User: An aspartate sits on a loop of this target, directly beside an arginine. The protein is molybdenum cofactor guanylyltransferase from Halobacillus, or possibly one domain of it, and the binder is a nanobody.

Target: MIEPSEVCGAILAGGGSTRMGSDKALLPLGEQTVIERITSELSQCCVRVVINQDQPFPTVDPAIEVVHDIFVNAGPLAGLHAVLNHGSEPFVLVSACDTPFIQKEVFYSMFKEASKETQALVPIYGDRLQPLSGIYSRSLLPVVEQLLQDEQRSMRSLLDQINVQYISDFQSISEDMAGDHFFNMNTQDEYASARTLLRKYL

Starting nanobody: QVQLVESGGGLVQAGDSLRLSCAASGRTFDLDFMGWFRQAPGKERERVASILILPGHKDYADSVKGRFTISRDNAKRTLYLQMNTLKPEDTAVYYCAARDEDDNWYWGQGTQVTVSS

This is the structural model for those sequences.
């Protein structure tokens, strides 16, 4: 297993995607914004939390650094690259900026399954890979850099080239909690659903 | 655009086996999911079995685990469902489905499977 002290939590908030992703991260959800909820949960299971984005991102917590892409306009892989290049924690836990109900308990189940030899650990949920909710070794930096130099932009391009540990069974995690953890908020209807779901957590 | 054509359905007795095939054509290169769904009369459509093309992860409805096997021949662009130990409850129209990287869904016309007791 790996420990929180070995993990930097990284929120990919518009690294090569449009500012629409950043706009959603600033939407209010009760007394917090979406991004504030995500950073708060990551801070409970990671030694450090950073936010990756292409544009200046206003943050109210000075302990949370903003990390900019080095490969500009090169998709989510560029965001991962920037975070892998920043800091020294051996592992990065990636989170999307549109999953406001992530659960530290799910991340702990993933840490238990990972080892020091893990290159990447990527969840499968809802018949989808969840690469923007996964664990990535900092040792991947040279591979990610080569892919970006070869003009590859997708997380899938990385996953095709490395040993990935896929996890679809989240031991001790209820289906309800897993559903909340992986809930994506991309549309106005989904934002309305998020506001309803928030009642569980008040 | 992706077209899906199912075959292999029919009438069988309980305990028998059937193998369904789904031939995919068109722009299949961007698919990330393929699966079998079924709909019995008066019931909602349900997922039976699926495969994520990367990494080849397979998933099954509880009602068919251990009896049904999904597989894919990438070279022939064909999805299969091997259905063993069929029960009358498996009677339904079976649909092949696929999803591309842009969340577009593609559906076949369906093939009838009828299991008599």
């Amino acid at each position: 297993m790996i420990e929180p002290s070995e993990v930097c939590g990284a929120i990919l908030a518009g690294g090569g995607s449009t500012r629409m992703g950043s706009d959603k991260a600033l939407l209010p959800l009760g007394e917090q914004t979406v991004i504030e909820r995500i950073t708060s949960e990551l801070s409970q299971c990671c030694v450090r939390v950073v936010i990756n984005q292409d544009q200046p991102f206003p943050t109210v917590d000075p302990a949370i650094e903003v990390v900019h892409d080095i490969f500009v306009n090169a998709g989510p892989l560029a965001g991962l690259h920037a975070v892998l290049n920043h800091g020294s924690e051996p592992f990065v836990l990636v989170s999307a900026c549109d999953t406001p109900f992530i659960q530290k308990e799910v991340f702990y189940s993933m840490f238990k399954e990972a080892s020091k030899e893990t290159q990447a650990l990527v969840p499968i949920y809802g018949d989808r890979l969840q690469p923007l909710s996964g664990i990535y070794s900092r040792s991947l930096l040279p591979v990610v850099e080569q892919l970006l130099q070869d003009e590859q932009r997708s997380m899938r391009s990385l996953l095709d080239q490395i040993n990935v540990q896929y996890i679809s069974d989240f031991q001790s995690i209820s289906e309800d909690m897993a559903g909340d953890h992986f809930f994506n908020m991309n549309t106005q209807d989904e934002y309305a659903s998020a506001r309803t779901l928030l009642r569980k957590y008040l | 655009q992706v077209q899906l054509v199912e075959s292999g359905g029919g009438l069988v007795q309980a305990g028998d086996s059937l193998r369904l095939s789904c031939a995919a054509s068109g722009r299949t290169f961007d698919l990330d999911f393929m699966g079998w769904f079924r709909q019995a009369p008066g019931k909602e459509r349900e997922r039976v079995a699926s495969i994520l093309i990367l990494p080849g992860h397979k998933d099954y409805a509880d009602s068919v685990k251990g009896r049904f096997t999904i597989s894919r021949d990438n070279a022939k662009r064909t999805l299969y469902l091997q259905m063993n130990t069929l029960k009358p409850e498996d009677t339904a129209v079976y649909y092949c489905a696929a999803r591309d990287e842009d969340d577009n869904w593609y559906w076949g016309q369906g093939t009838q499977v009828t299991v008599s007791s």

How do they meet?

Advisor: All structures and binding effects here are computed, so they may be mistaken. Numbering is sequential along each chain, with no antibody scheme.

That aspartate, the target's Asp127, is surrounded by the binder's Phe33, Arg47, Ser50, Leu52, Asp59 and Arg99. Nearby on the target are loop residues Arg128 and Leu129, strand residues Ile124 and Tyr166, and helix residues Arg156 and Asp160. Every replacement is in the binder, and each variant is built on and compared with the incumbent, the best design so far.

User: Does p.Ser50Asp with p.Leu54Phe, both in CDR2, favour binding or disfavour it?

Advisor: Disfavours it, by prediction. Ser50's hydrogen bond to the target's Asp127 gives way to two neighbouring negative charges, and the salt bridge from framework Arg47 to Asp127 disappears. Phe54 extends the leucine's packing on the target's Leu129 and Arg156 to Leu159 and Asp160. Repulsion is a plausible cause, though neither replacement is tested alone.

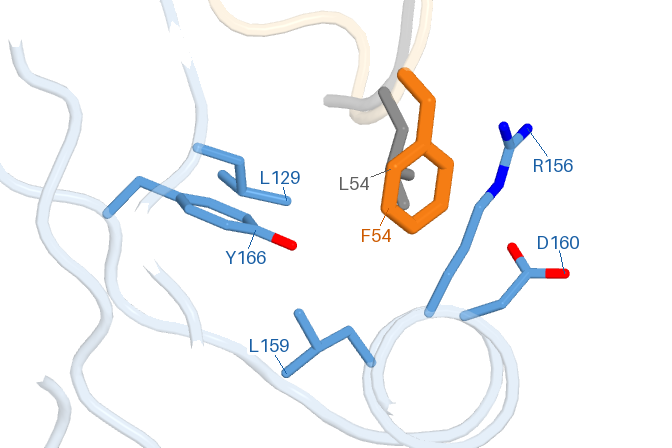
Position 54 with p.Leu54Phe near the target's Leu129, Arg156, Leu159 and Asp160, with the old side chain gray, the new one orange and target residues blue. The close-ups each come from a single predicted structure, whose polar contacts are dashed; a bond that most other predictions lack is treated as absent in the text.

User: Would you expect p.Leu52Tyr with p.Pro55Val, in CDR2, to destabilise the complex?

Advisor: Yes, likely by a lot. Leu52 lies against the target's Ile124, Asp127 and Arg128, and Pro55 against Ile124 and Tyr166. The variant has no reliable placement, so crowding by the tyrosine is only a guess.

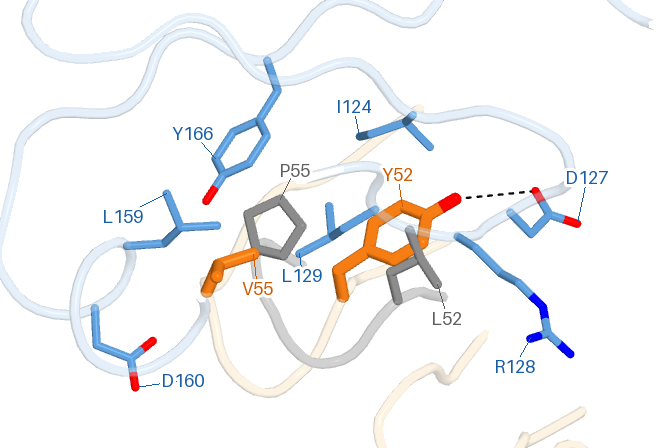
p.Leu52Tyr and p.Pro55Val near the target's Ile124, Asp127, Arg128 and Tyr166.

User: Claim: the p.Leu52Thr plus p.Asp59Pro variant and the incumbent bind about equally. True or false?

Advisor: False; predicted binding is far worse, again without a dependable model of the complex. Removing Asp59 should ease repulsion with the target's Asp127, but proline may distort CDR2, and threonine offers less nonpolar surface than leucine.

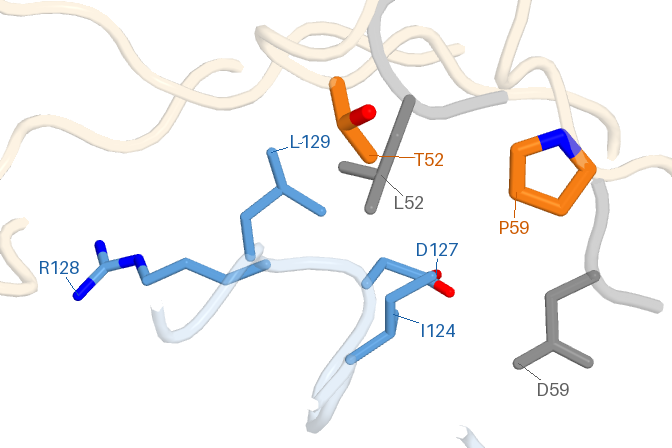
p.Leu52Thr and p.Asp59Pro near the target's Ile124, Asp127 and Arg128.

User: Does p.Arg99Lys, in CDR3, help binding or hurt it?

Advisor: It is predicted to hurt badly, leaving the binder's position uncertain. Arg99 hydrogen-bonds to the backbone of the target's Asp127 and rests against Arg128 despite their like charges. Lysine keeps the charge, so arginine's reach and flat guanidinium group probably matter.

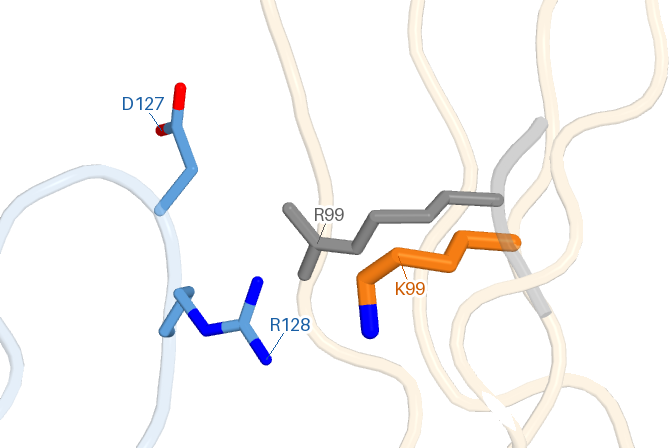
p.Arg99Lys beside the target's Asp127 and Arg128.

User: Would p.Pro55Phe with p.Arg99Tyr destabilise the complex?

Advisor: Yes, likely severely; no convincing arrangement emerges. Rings replace both the compact proline against the target's Tyr166 and the arginine that holds Asp127's backbone. Either could be responsible.

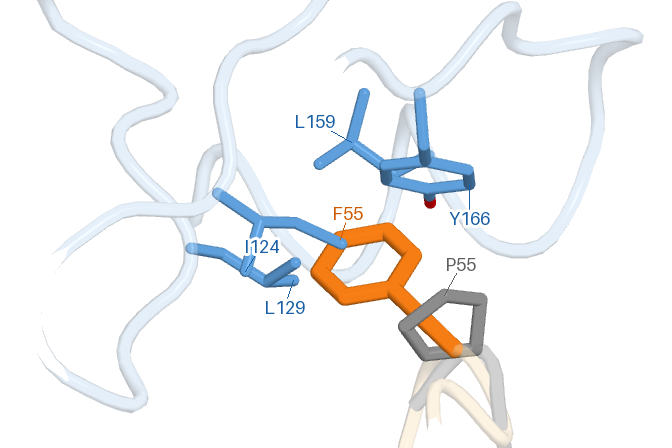
p.Pro55Phe near the target's Ile124 and Tyr166, with the variant laid onto the earlier design's pose.

User: True or false: the p.Arg99Gln variant binds about as well as the incumbent.

Advisor: False; it is predicted to bind far worse, and cannot be placed with confidence. Glutamine can donate hydrogen bonds and avoids repelling the target's Arg128, but it is shorter. Together with lysine, this suggests a need for arginine itself.

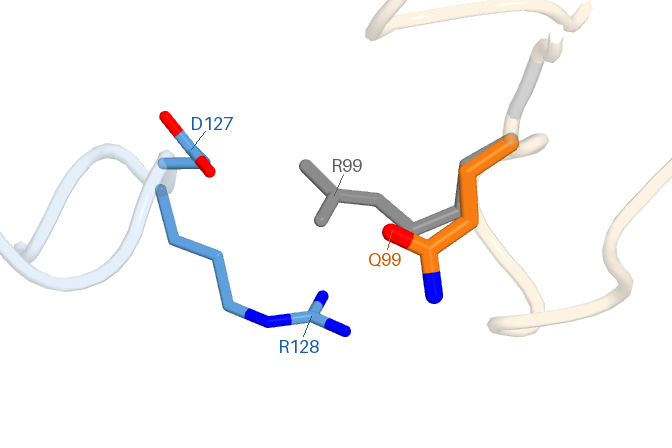
p.Arg99Gln near the target's Asp127 and Arg128, with the variant laid onto the earlier design's pose.

User: Does p.Leu54Arg with p.Pro55Ala favour binding or disfavour it?

Advisor: Favours it, in the model, and this variant becomes the incumbent. Arg54 keeps the packing on the target's Leu129 and Arg156 and adds a salt bridge to Asp160, which may outweigh its closeness to positive Arg156. Ala55 keeps touching Tyr166 but leaves Ile124. The two share the credit.

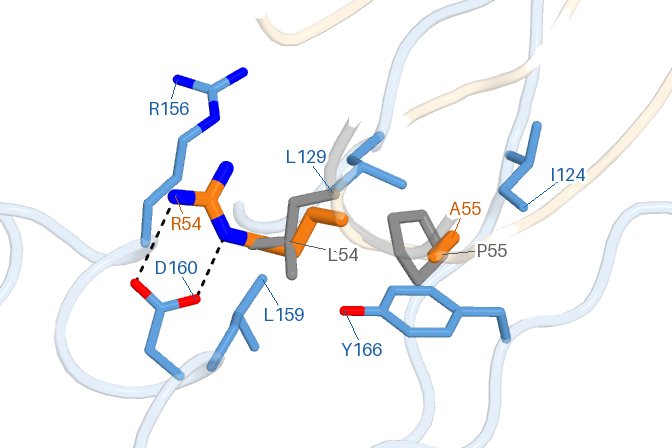
p.Leu54Arg and p.Pro55Ala near the target's Leu129, Arg156, Asp160 and Tyr166.

User: Would you expect p.Asp32Gln with p.Phe33Leu, in CDR1, to destabilise the complex?

Advisor: Yes, it is likely destabilised. In the incumbent, Asp32 forms a salt bridge with the target's Arg156, whereas neutral glutamine only grazes Arg156 and Arg128. Leu33 still packs on Asp127, so the lost charge pair is the likelier cause.

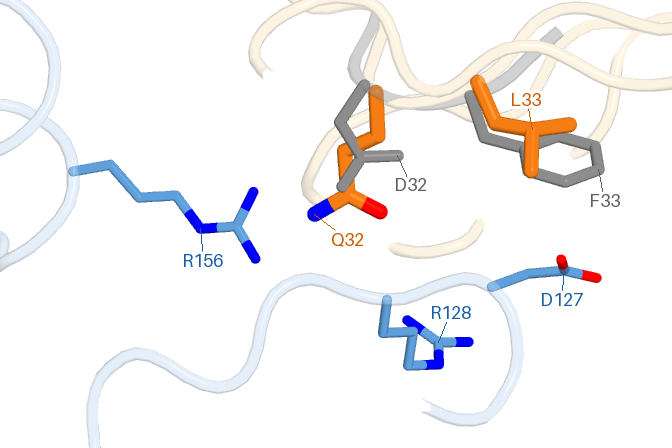
p.Asp32Gln and p.Phe33Leu near the target's Asp127, Arg128 and Arg156.

User: Claim: p.Asp32Val with p.Phe33Gly leaves binding about equal. True or false?

Advisor: False; computed binding is far worse. Val32 merely brushes the target's Arg156, Gly33 has no side chain to cover Asp127, and the binder's Arg54 loses touch with Leu129. Giving up a charge pair and packing together may explain the size of the drop.

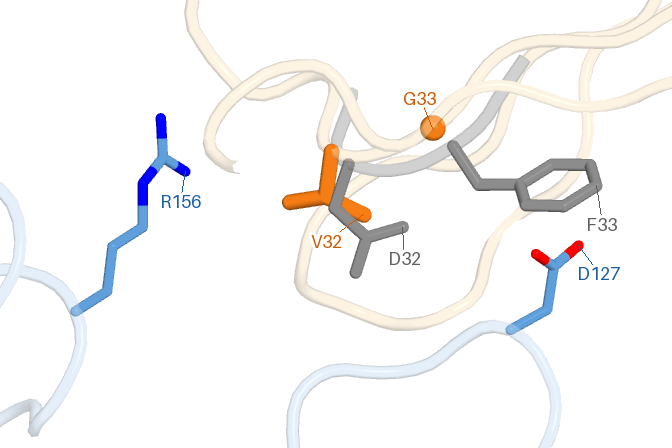
p.Asp32Val and p.Phe33Gly near the target's Asp127 and Arg156.

User: Is p.Phe33Asn with p.Ala55Ser favourable for binding or unfavourable?

Advisor: Strongly unfavourable, by prediction. Ser55 touches the target's Tyr166 as alanine does. Asn33 trades packing on Asp127 for a hydrogen bond, while the binder's Arg47 loses its salt bridge there. The new polar contact may disturb the existing arrangement.

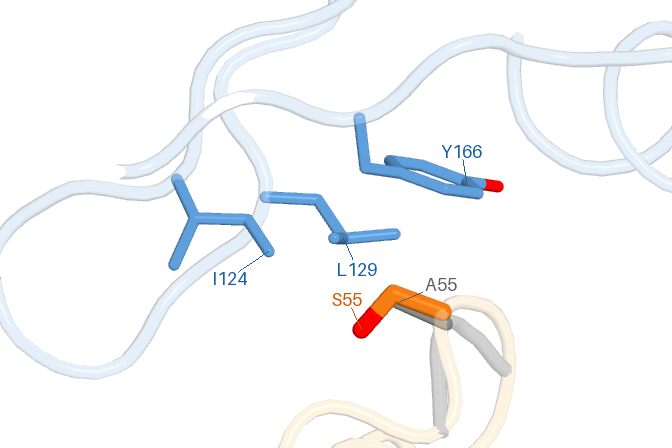
p.Ala55Ser near the target's Ile124, Leu129 and Tyr166.

User: Would p.Leu52Phe with p.Arg99Ile make the complex less stable?

Advisor: Yes, likely much less, with no trustworthy binding geometry. Isoleucine's side chain cannot supply Arg99's hydrogen bond to the target's Asp127. Since other replacements at 99 are so costly alone, this says little about Phe52.

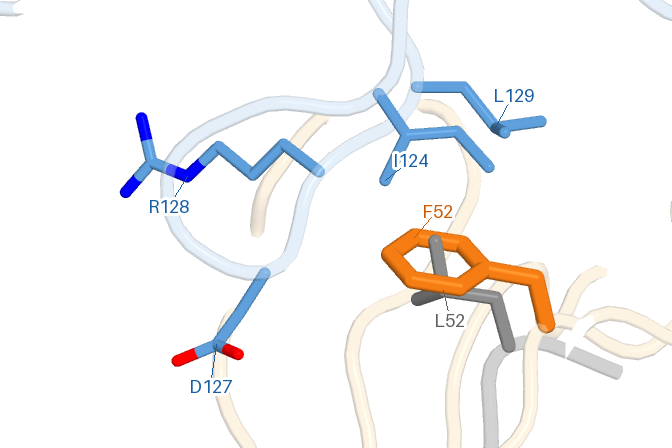
p.Leu52Phe near the target's Ile124, Asp127, Arg128 and Leu129.

User: Claim: the p.Asp103Ala variant, changed in CDR3, matches the incumbent. True or false?

Advisor: False; it is predicted to bind far worse. Asp103's salt bridge with the target's Arg128 shrinks to a glancing touch. The binder's Asp32 picks up a bridge to Arg128, but apparently cannot compensate.

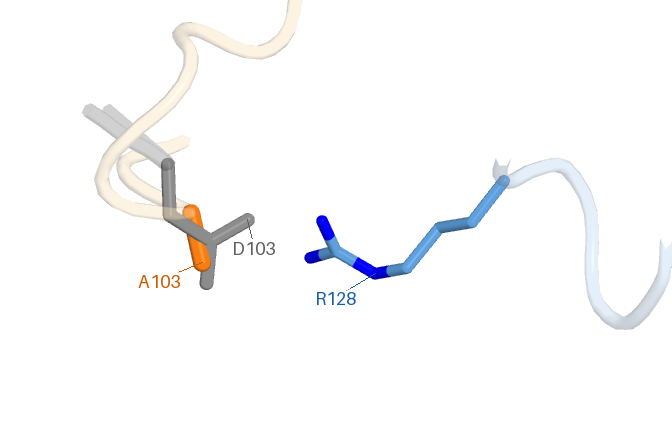
p.Asp103Ala beside the target's Arg128.

User: Does p.Phe33Tyr favour binding or disfavour it?

Advisor: Neither, it seems from the prediction, so Phe33 stays. Both rings lie against the target's Asp127, and the added hydroxyl makes no evident new contact.

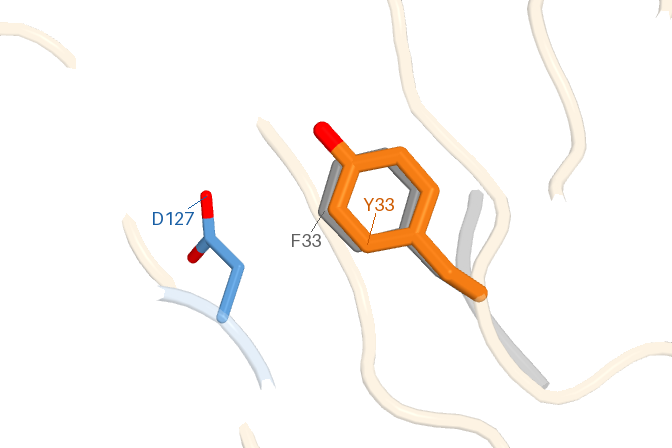
p.Phe33Tyr beside the target's Asp127.

User: Would you expect p.Glu101Asp, in CDR3, to destabilise the complex?

Advisor: No, it is likely stabilised, making this the new incumbent. Glu101 bridges to the target's Arg156 in the starting design but scarcely reaches it after the changes at 54 and 55. Asp101 both packs against Arg156 and forms the salt bridge. The shorter side chain seems to position the same charge better.

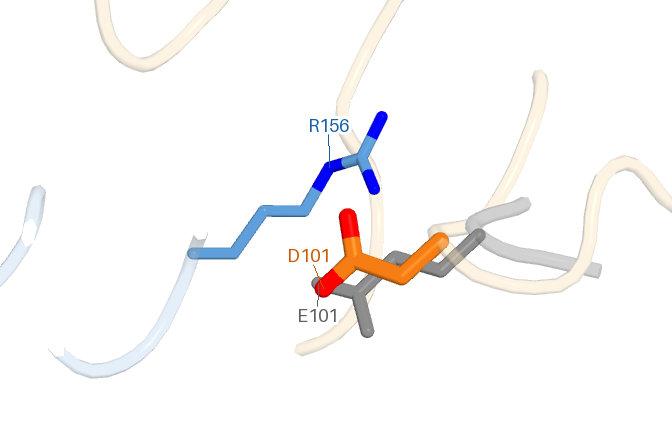
p.Glu101Asp beside the target's Arg156.

User: True or false: p.Phe33Leu with p.Ser50Gly binds about as well as the incumbent.

Advisor: True, about equally in the model, and neither is carried forward. Leu33 only skims the target's Asp127, and Gly50 gives up the hydrogen bond to it. Both contacts look dispensable here, which strengthens the suspicion that Asp50 and Gln32 drive the earlier losses through their changes in charge.

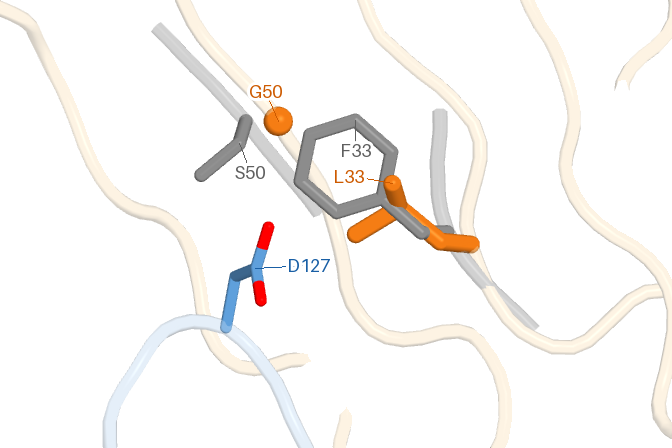
p.Phe33Leu and p.Ser50Gly near the target's Asp127.

User: Does p.Phe33Arg help binding or hurt it?

Advisor: It hurts greatly, by prediction. Arg33 packs on the target's Asp127 and hydrogen-bonds to its backbone, but the binder's Arg47 loses its salt bridge and Leu52 leaves Arg128. As with asparagine, a new bond from position 33 seems to come at the expense of Arg47's.

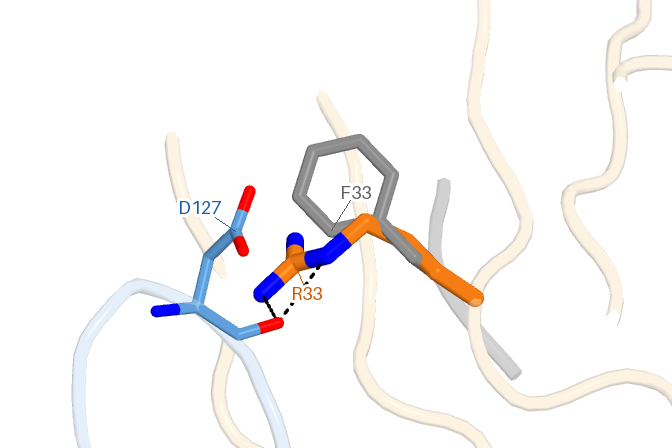
p.Phe33Arg beside the target's Asp127.

User: Would p.Arg54Phe with p.Asp101Glu destabilise the complex?

Advisor: Yes, likely by a wide margin. Phe54 packs on the target's Leu129, Arg156, Leu159 and Asp160 but cannot form the salt bridge to Asp160. Glu101 bridges to Arg156 without aspartate's packing, and the binder's Leu52 slips off Arg128. Both replacements may contribute.

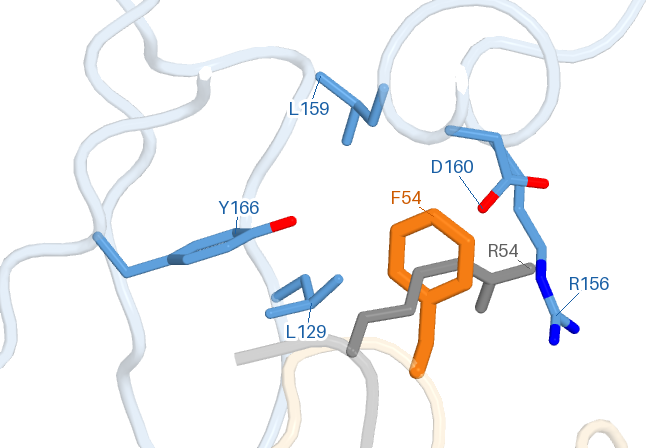
p.Arg54Phe near the target's Leu129, Arg156, Leu159 and Asp160.

User: Claim: p.Gly56Asn in CDR2 with p.Trp105Asp in CDR3 leaves binding about equal. True or false?

Advisor: False; the variant is predicted to bind better and becomes the incumbent. Neither position touches the target consistently, before or after, so the contacts do not explain the gain.

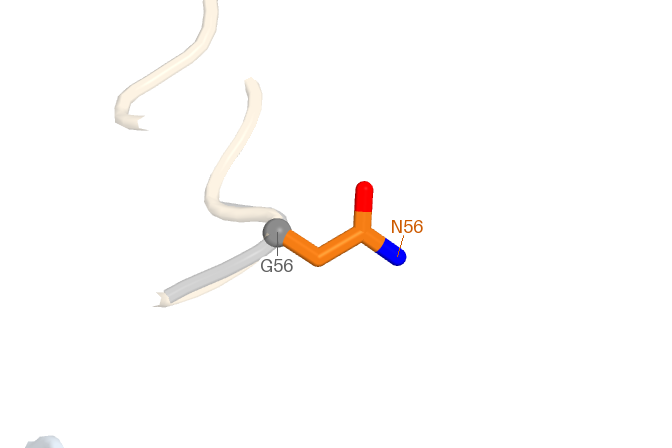
p.Gly56Asn, with no target residue close enough to be drawn.

User: Which design is best overall?

Advisor: That last one, carrying p.Leu54Arg, p.Pro55Ala, p.Gly56Asn, p.Glu101Asp and p.Trp105Asp. It is predicted to bind far better than the start, with a confidently modelled interface.

Final nanobody: QVQLVESGGGLVQAGDSLRLSCAASGRTFDLDFMGWFRQAPGKERERVASILIRANHKDYADSVKGRFTISRDNAKRTLYLQMNTLKPEDTAVYYCAARDDDDNDYWGQGTQVTVSS

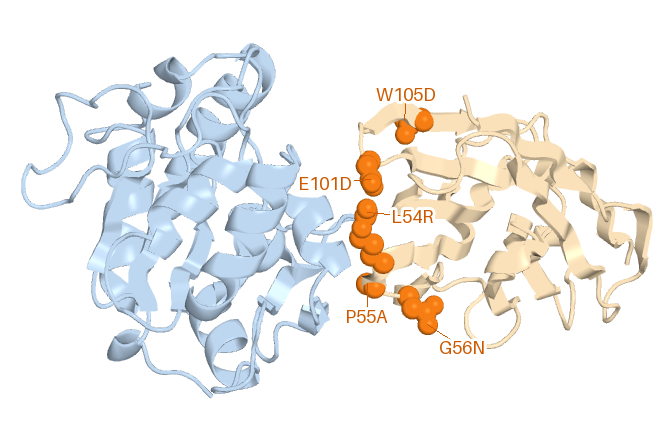
The final complex, with the target pale blue, the binder pale orange and side chains that differ from the start as orange spheres.

User: What does this target want from a binder?

Advisor: The predictions favour well-placed charges around a nonpolar patch. At the target's Asp127, they favour arginine at binder position 99, where neither lysine nor glutamine substitutes, and an undisturbed salt bridge from Arg47. The target's arginines suit aspartates: the binder's Asp103 for Arg128, and Asp32 and Asp101 for Arg156.

In CDR2, they favour Arg54 reaching the target's Asp160, paired with small Ala55 against Tyr166. Leu52, covering the target's Ile124 and Asp127 through Leu129, is best kept, though it is never replaced alone. Asn56 and Asp105 are favoured together for reasons that remain unclear.

Binder position 33 accepts phenylalanine, tyrosine or, alongside Gly50, leucine. The predictions argue against arginine there and, less firmly because they come with other replacements, against glycine or asparagine at 33 and an acid at 50 facing the target's Asp127.